Changing an antibody against a heavy-metal-associated domain

The target is a heavy-metal-associated domain-containing protein from Gemmatimonadota.

Target sequence: MDTVTLHIEGMSCGHCVNAVNKALNGVEGAKVVSVQIGRAVVETAPDGPSVDRLVAAVDEAGYDATPTTA

Starting antibody Fv, numbered sequentially along each chain: VH: QVHLVQSGAEVKEPGSSVTVSCKASGGVFGIYTISWVRQAPGQGLEWMGGIDLLLDTTTSAQRFQGRVTFTADESTTTVYMDLSSLRSDDTAVYYCARLHIKHNPKNPGTATYRFDSWGQGTLVTVSS VL: EIVMTQSPATLSLSSGERATLSCRASRSVGTNLAWYQQKPGQAPRLLIYDASKLATGFSARFAGSGSGTEFTLTISSLQSEDSAIYYCQQTQRNGTITFGQGTKVEIK

Here is the predicted structure of the unmutated complex.
């Protein structure tokens, strides 16, 4: 299992957290560990989604994500 | 990517109602904002309103308030537009479209909006 | 309410010419403006968002510019496949959406 940490810009409220959480949980092979304002932590299977797929999911929710080293 | 497929064409009598469905796939249904836009023959685009699935709220354009209702069924990932008291000038192609809302991190409280996915359209003809 | 006004109503040009389409908002919309291309019998397609960003699937011949109340869509070398109606669109803070009335681009 790999851990991906995302820095997320544009989050300002609890609805933002819910939207990001729903979007990331919709990615096959990803398990959301936590979402808070500005940050998400996701565990991925070894053959699971790319970081780019996780960033795209956050974009679907309306926010910009960038990976950080965990 | 969101993919939207609408129900088929309808022919209706004046005074009746129509329901147009819009099935969404390819993303997470519960976070979409889905709007409805119609286009009468030879005319421009007219926004009717829509539904925010995350907040479970609806907005209707003022000229349609009292006649239009937006609903959703999460189990079938489908949204519905119901238009009542039909008249001949309601003859149009009705589109559903996903409104993508992008929040601006440098100016909180501002966002940009774009319709980045459209259904194929549903022709509703109200006989004279 | 924000009124979106497009000009001209119809633009008839030869292939290879530069097309310039105008969109004016009755109040400032910042850069929150999108352009759509619609061909006969088809749904609109997102062409430009955030006033100047090109959507996936469109040639760099299309360019958007402007901010505030005045916006321009430019097609640098008009091709036959660009014959369509172009709409601008804004969203108000209260969620209300308005489109311009459209500019029809024709090839002579």
């Amino acid at each position: 299992m790999d851990t991906v940490t995302l820095h997320i810009e544009g989050m300002s409220c609890g609805h933002c957290v819910n939207a990001v959480n729903k979007a990331l949980n919709g990615v096959e092979g990803a398990k959301v560990v936590s979402v808070q304002i500005g940050r998400a932590v996701v565990e991925t299977a070894p053959d699971g989604p790319s970081v780019d797929r996780l960033v795209a999911a956050v974009d679907e929710a309306g926010y910009d994500a960038t990976p950080t080293t965990a | 990517q969101v993919h939207l497929v609408q129900s088929g064409a309808e022919v209706k009598e004046p005074g009746s109602s129509v329901t147009v469905s819009c099935k969404a796939s390819g993303g997470v249904f519960g976070i979409y904002t889905i709007s409805w836009v119609r286009q009468a023959p030879g005319q421009g685009l007219e926004w009717m309103g829509g539904i925010d699935l995350l907040l479970d709220t609806t907005t209707s354009a003022q000229r349609f308030q009292g006649r239009v209702t937006f609903t959703a069924d999460e189990s079938t990932t489908t949204v519905y537009m119901d238009l009542s008291s039909l008249r001949s000038d309601d003859t149009a192609v009705y589109y559903c479209a996903r409104l993508h809302i992008k929040h601006n991190p440098k100016n909180p409280g501002t966002a940009t909006y774009r319709f980045d996915s459209w259904g194929q359209g549903t022709l509703v003809t109200v006989s004279s | 309410e924000i009124v979106m006004t497009q000009s001209p109503a119809t633009l008839s040009l030869s292939s290879g010419e530069r097309a310039t389409l105008s969109c004016r908002a009755s109040r400032s919309v910042g850069t929150n403006l999108a352009w759509y291309q619609q061909k006969p019998g088809q749904a609109p397609r997102l062409l430009i968002y955030d006033a100047s960003k090109l959507a996936t699937g469109f040639s760099a011949r299309f360019a958007g510019s402007g901010s505030g109340t005045e916006f321009t869509l430019t097609i640098s070398s008009l091709q036959s496949e660009d014959s369509a109606i172009y709409y601008c669109q804004q969203t108000q803070r209260n969620g209300t959406i308005t489109f311009g009335q459209g500019t029809k681009v024709e090839i002579k």

All structures and effects on binding described here are computed predictions, not measurements.

In what direction, if any, would heavy Y113K move predicted binding? Upward. Neither the tyrosine nor the lysine at this CDR-H3 position holds a steady contact with the target, so the contacts do not explain the gain. The change enters the parent sequence, the best design so far, on which each new step builds.

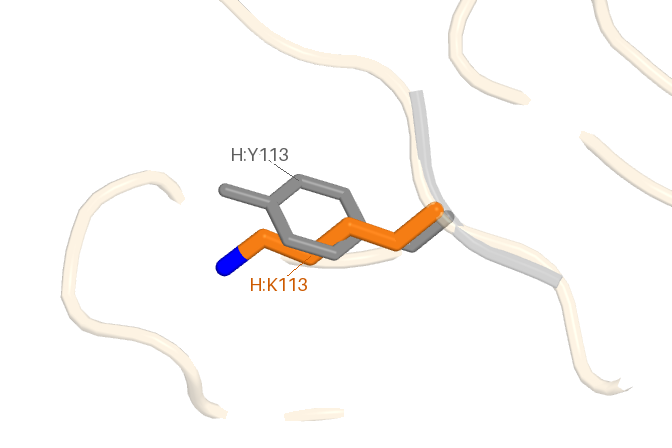
Heavy Y113K, with the old side chain gray and the new one orange; target residues, blue in the close-ups, are too distant to appear here. Here and below, any dashes link polar atoms that lie close in one sampled model; the text counts only contacts that most of the models share.

True or false: heavy V28E+K102E would cost the antibody some predicted binding. True, a great deal, and the variant cannot be placed reliably on the target. In the parent sequence, heavy V28 in CDR-H1 rests against target K22 and A23. Heavy K102 in CDR-H3 forms salt bridges with target D59 and D64, lies against G62 and Y63, and hydrogen-bonds to the Y63 backbone. A glutamate facing those aspartates would probably be repelled, although this step cannot separate the two changes.

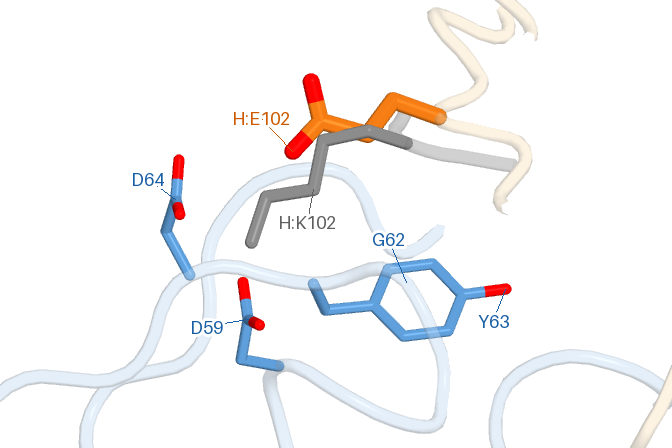
Heavy K102E, laid onto the earlier design's pose, with target D59, G62, Y63 and D64.

Would heavy R98S hurt the antibody's grip on the target? Yes, it is predicted to weaken it. Heavy R98 in CDR-H3 holds target E60 through both a salt bridge and a hydrogen bond to its backbone. Serine, short and uncharged, keeps neither. Heavy Y32 picks up contact with E60 and heavy L54 with target N18, but heavy H100 loses its close fit against target D59, and heavy K102 against Y63.

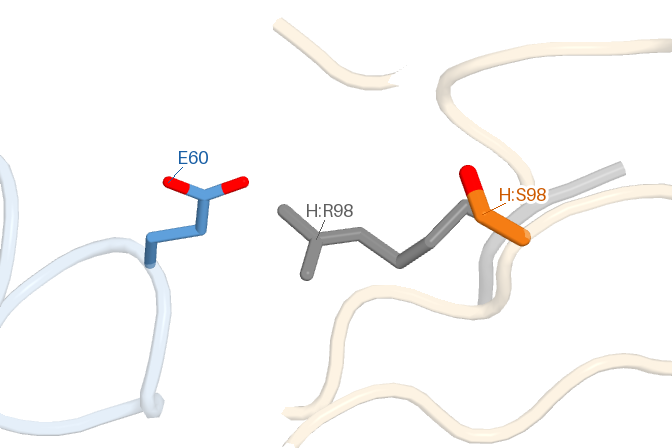
Heavy R98S with target E60.

Would heavy R98Q hurt how this antibody sticks to the target? Yes, it is predicted to hurt. Glutamine is longer than serine and can donate hydrogen bonds, yet it too makes no lasting contact. Heavy Y32 again engages target E60 without making up the difference. Together, the two steps suggest that this position needs arginine's reach and positive charge.

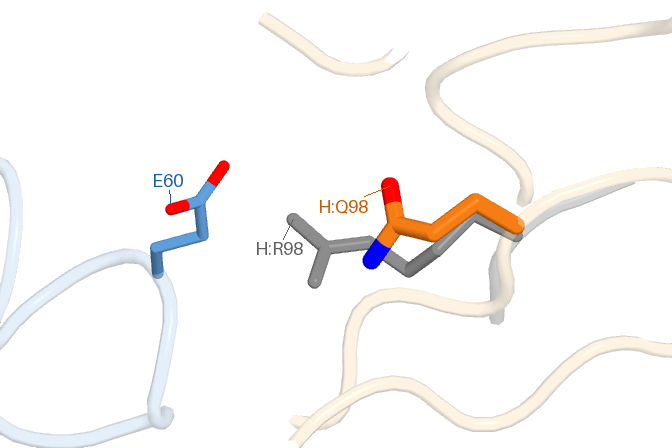
Heavy R98Q with target E60.

Which way, if at all, would heavy I31L+R98G move predicted binding? Sharply downward, leaving no dependable model of the complex. Heavy I31 in CDR-H1 normally nestles among target A19, K22, E60 and A61. Leucine is just as hydrophobic but branches differently and may fit less well, while glycine removes the salt bridge to E60. The share owed to each change is unknown.

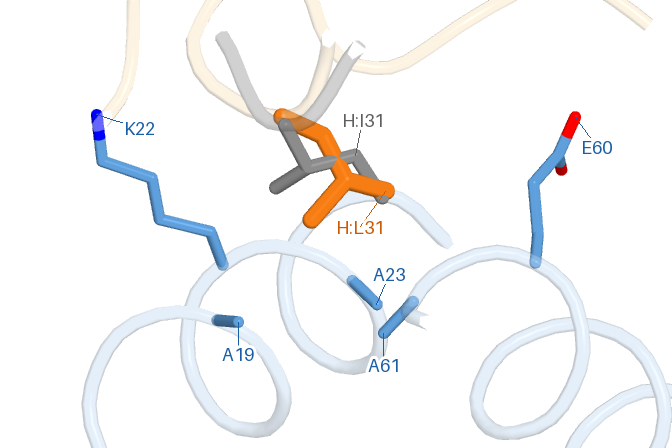
Heavy I31L with target A19, K22, A23, E60 and A61.

True or false: heavy H100G would give up some predicted binding. True. The CDR-H3 histidine leans on target D59 and hydrogen-bonds to its backbone, whereas glycine has no side chain to offer. Heavy R98 also loses its hydrogen bond to the target E60 backbone, and heavy L55 slips off target H15. Despite new backbone hydrogen bonds from heavy V28 and G30, the result suggests that the ring helps seat the loop.

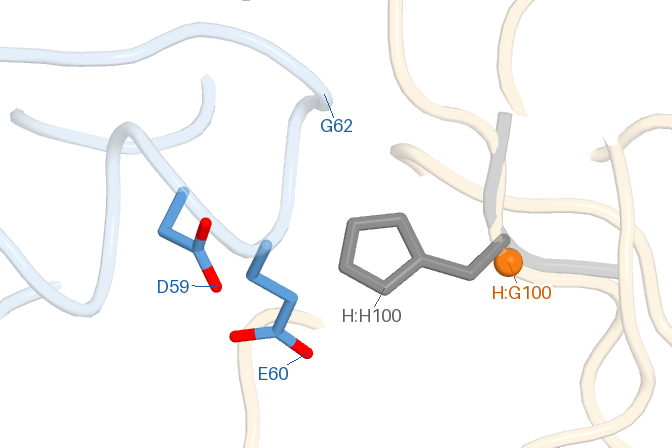
Heavy H100G with target D59, E60 and G62.

Would heavy V28Y+L55I+K102R loosen the antibody's grip? Yes, the predicted loss is large, and the binding position becomes uncertain. The changes affect heavy V28 against target K22 and A23, heavy L55 in CDR-H2 against target H15, and heavy K102 between target D59 and D64. Tyrosine adds bulk, isoleucine moves a branch, and arginine keeps the charge on a broader tip. Any of these could spoil the fit.

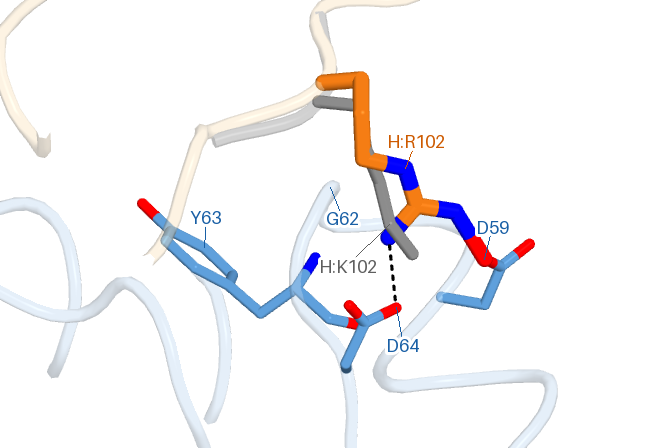
Heavy K102R with target D59, G62, Y63 and D64.

Would heavy L54V+R98S make the antibody stick less well? Yes, it is predicted to, and no trustworthy arrangement emerges. Heavy L54 in CDR-H2 touches A19 on a target helix, which the shorter valine may struggle to reach. R98S alone already lowers predicted binding but leaves a well-defined complex, so valine may add to the disruption. The parent sequence still carries only heavy Y113K.

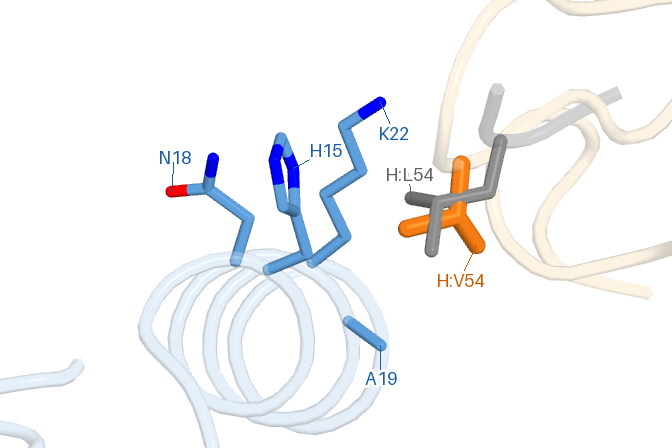
Heavy L54V with target H15, N18, A19 and K22.

In what direction, if any, would heavy H100F+N104D shift predicted binding? Upward, and both changes join the parent sequence. Phenylalanine trades histidine's contacts with target D59 for a place against E60 and G62, where glycine's lack of a side chain may suit a flat ring. Heavy D104 just grazes target G10, where asparagine had no steady contact. Heavy L54 gains target N18, while heavy R98 and K102 lose their hydrogen bonds to the target backbone. The ring is a plausible source of the gain, but neither change is tested alone.

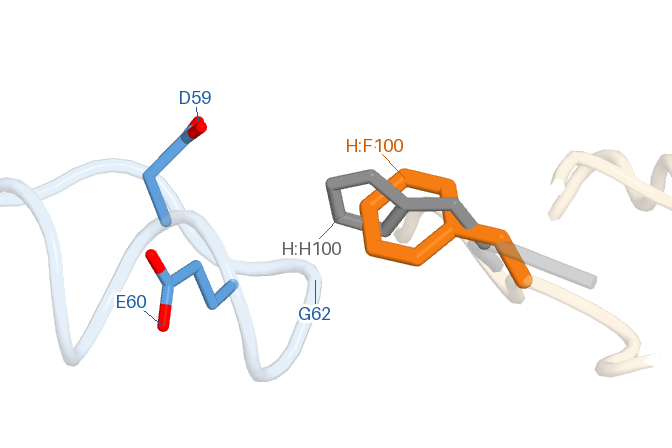
Heavy H100F with target D59, E60 and G62.

True or false: heavy A111I would cost some binding. False; predicted binding improves, and the change is kept. Neither residue at this CDR-H3 position steadily touches the target, and heavy P108 even loses contact with target S12. The larger, branched side chain might stabilize the loop, but the contacts give no explanation.

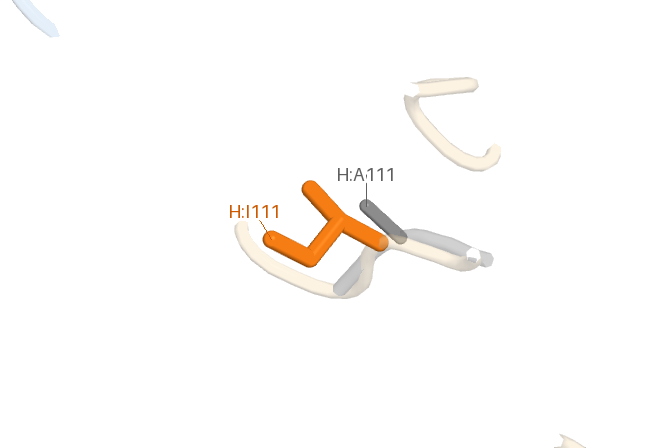
Heavy A111I, with no target residue near enough to draw.

Would heavy Y32H hurt the antibody's grip? No, it is predicted to improve it. In the parent sequence, this CDR-H1 tyrosine has no consistent target contact. The smaller histidine hydrogen-bonds to the backbone of target E60 and sits against A61. It may also let the loop settle closer, since heavy I31 gains target A23, and target K22 gains a hydrogen bond from the heavy G30 backbone and a salt bridge with heavy E74. The change is carried forward.

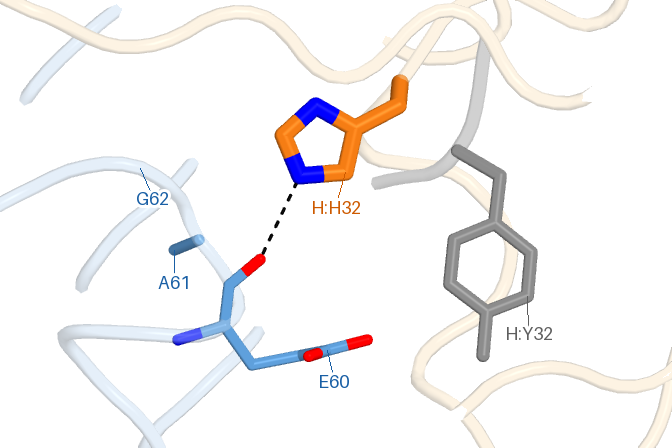
Heavy Y32H with target E60, A61 and G62.

Would light T96I hurt how the antibody sticks? No, it likely has no real effect. This CDR-L3 position makes no steady target contact with either polar threonine or hydrophobic isoleucine. The parent sequence keeps threonine.

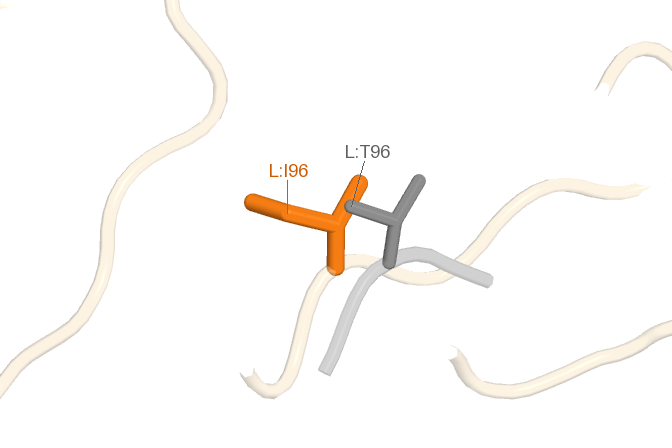
Light T96I, with no target residue close enough to show.

Where, if anywhere, would heavy K102G take predicted binding? Far downward, with no reliable placement on the target. Glycine removes the lysine's salt bridges to target D59 and D64 and its contact with G62. Here the position changes alone, so the loss can be assigned to it. Lysine's charge and slender shape probably both suit this acidic patch, and glycine may also make the loop too flexible.

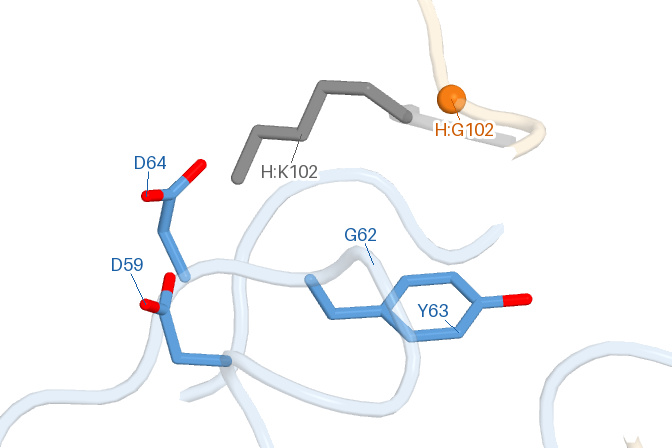
Heavy K102G, laid onto the earlier design's pose, with target D59, G62, Y63 and D64.

True or false: heavy T33A would sacrifice some binding. False; predicted binding is about the same. Neither side chain at this CDR-H1 position engages the target, so the hydroxyl seems dispensable. Heavy V28 gains contact with target K22 to no clear benefit, and the change is not kept.

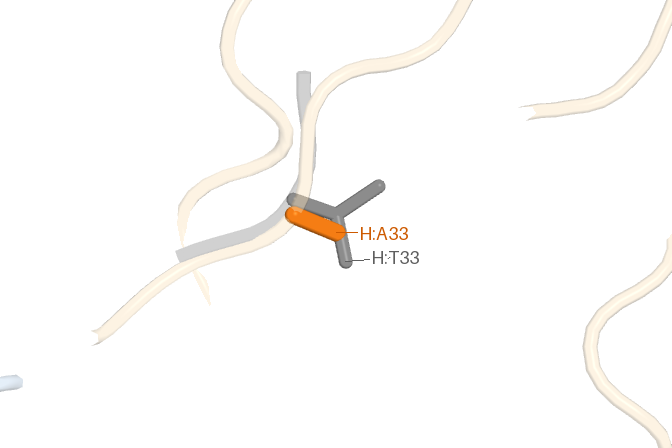
Heavy T33A, with no target residue within drawing distance.

Would heavy H103N+G109E weaken the antibody's grip? Yes, greatly, by prediction, and the model no longer settles on a convincing complex. Heavy H103 lies against target G10 and Y63, hydrogen-bonds to Y63, and pairs its backbone with that of G62. Asparagine can hydrogen-bond but lacks the ring's surface. Heavy G109 only brushes target S12, yet glutamate could crowd that spot or restrict the bend of CDR-H3. Either change, or both, may be responsible.

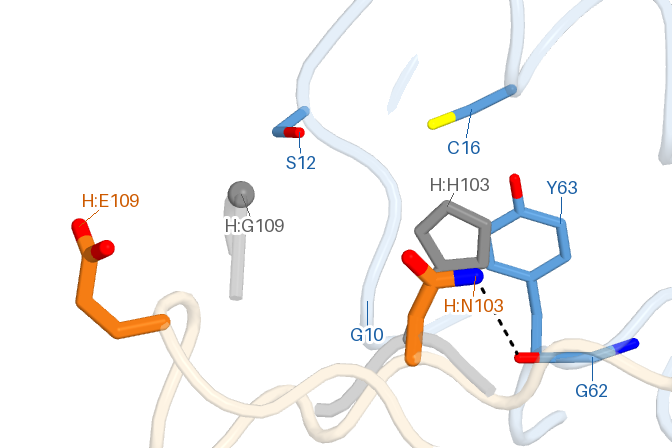
Heavy H103N+G109E with target G10, S12, C16, G62 and Y63.

Would heavy T33P + light L33F+Q92E hurt how the antibody sticks? No, the set is predicted to help, and all three enter the parent sequence. None of these positions, in CDR-H1, CDR-L1 and CDR-L3 respectively, has a steady target contact before or after. Proline might stiffen the loop next to heavy H32, but the contacts do not account for the gain, and no single change can be credited.

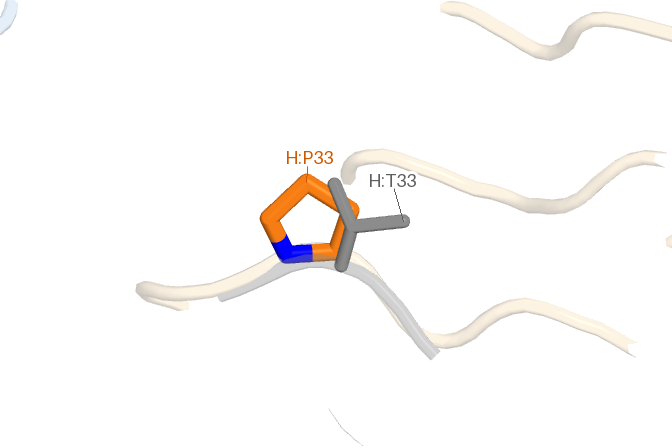
Heavy T33P, with no target residue nearby to draw.

In what direction, if any, would heavy F100R move predicted binding? Downward, so phenylalanine stays. Arginine forms a salt bridge with target E60 and hydrogen bonds to the D59 and E60 backbones, but gives up the ring's fit against E60 and G62. Burying another charge near heavy R98 and K102 may cost more than those bonds return. With glycine also predicted to be weaker than histidine here, the position seems to prefer a flat ring.

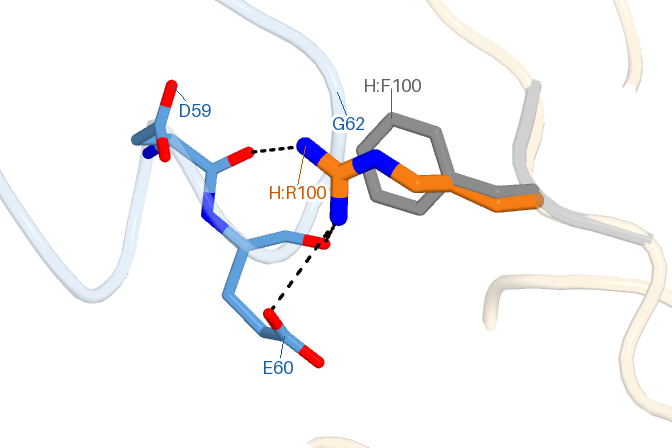
Heavy F100R with target D59, E60 and G62.

The best design overall carries heavy Y32H+T33P+H100F+N104D+A111I+Y113K and light L33F+Q92E. It is predicted to bind far better than the starting antibody, with a confidently modelled interface.

Final sequence: VH: QVHLVQSGAEVKEPGSSVTVSCKASGGVFGIHPISWVRQAPGQGLEWMGGIDLLLDTTTSAQRFQGRVTFTADESTTTVYMDLSSLRSDDTAVYYCARLFIKHDPKNPGTITKRFDSWGQGTLVTVSS VL: EIVMTQSPATLSLSSGERATLSCRASRSVGTNFAWYQQKPGQAPRLLIYDASKLATGFSARFAGSGSGTEFTLTISSLQSEDSAIYYCQQTERNGTITFGQGTKVEIK

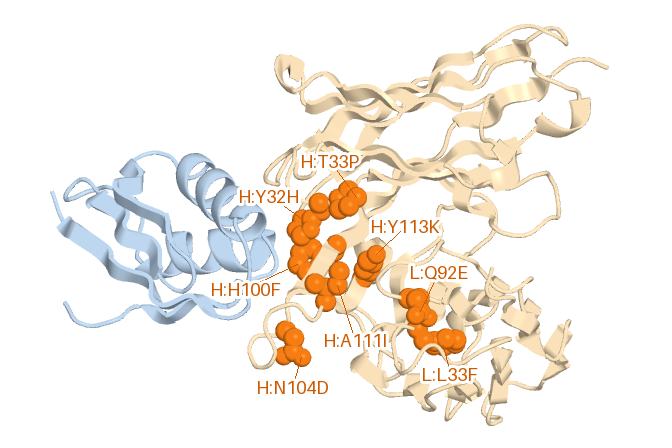
The whole final complex, with the target pale blue, the antibody pale orange, and side chains that differ from the start as orange spheres.

The predictions favor a heavy chain that grips the target from D59 to D64. That stretch wants positive charge in particular places: arginine at heavy 98 for target E60, and lysine at heavy 102 for D64. It also suits rings, with histidine at heavy 32 against the target E60 backbone and A61, phenylalanine at heavy 100 over E60 and G62, and histidine at heavy 103 beside G10 and Y63.

Along the target helix from H15 to A23, the favored design keeps hydrophobic heavy V28, I31, L54 and L55, while heavy P105 and P108 rest against target E9 and S12. The evidence for heavy 28, 31, 54, 55 and 103 is less direct, because they change only in combinations. Positions without target contacts, such as heavy I111 and K113, can also improve predicted binding. The predictions argue against replacing heavy R98 or K102, stripping the ring from heavy 100, or assuming that an extra salt bridge to this acidic surface must help.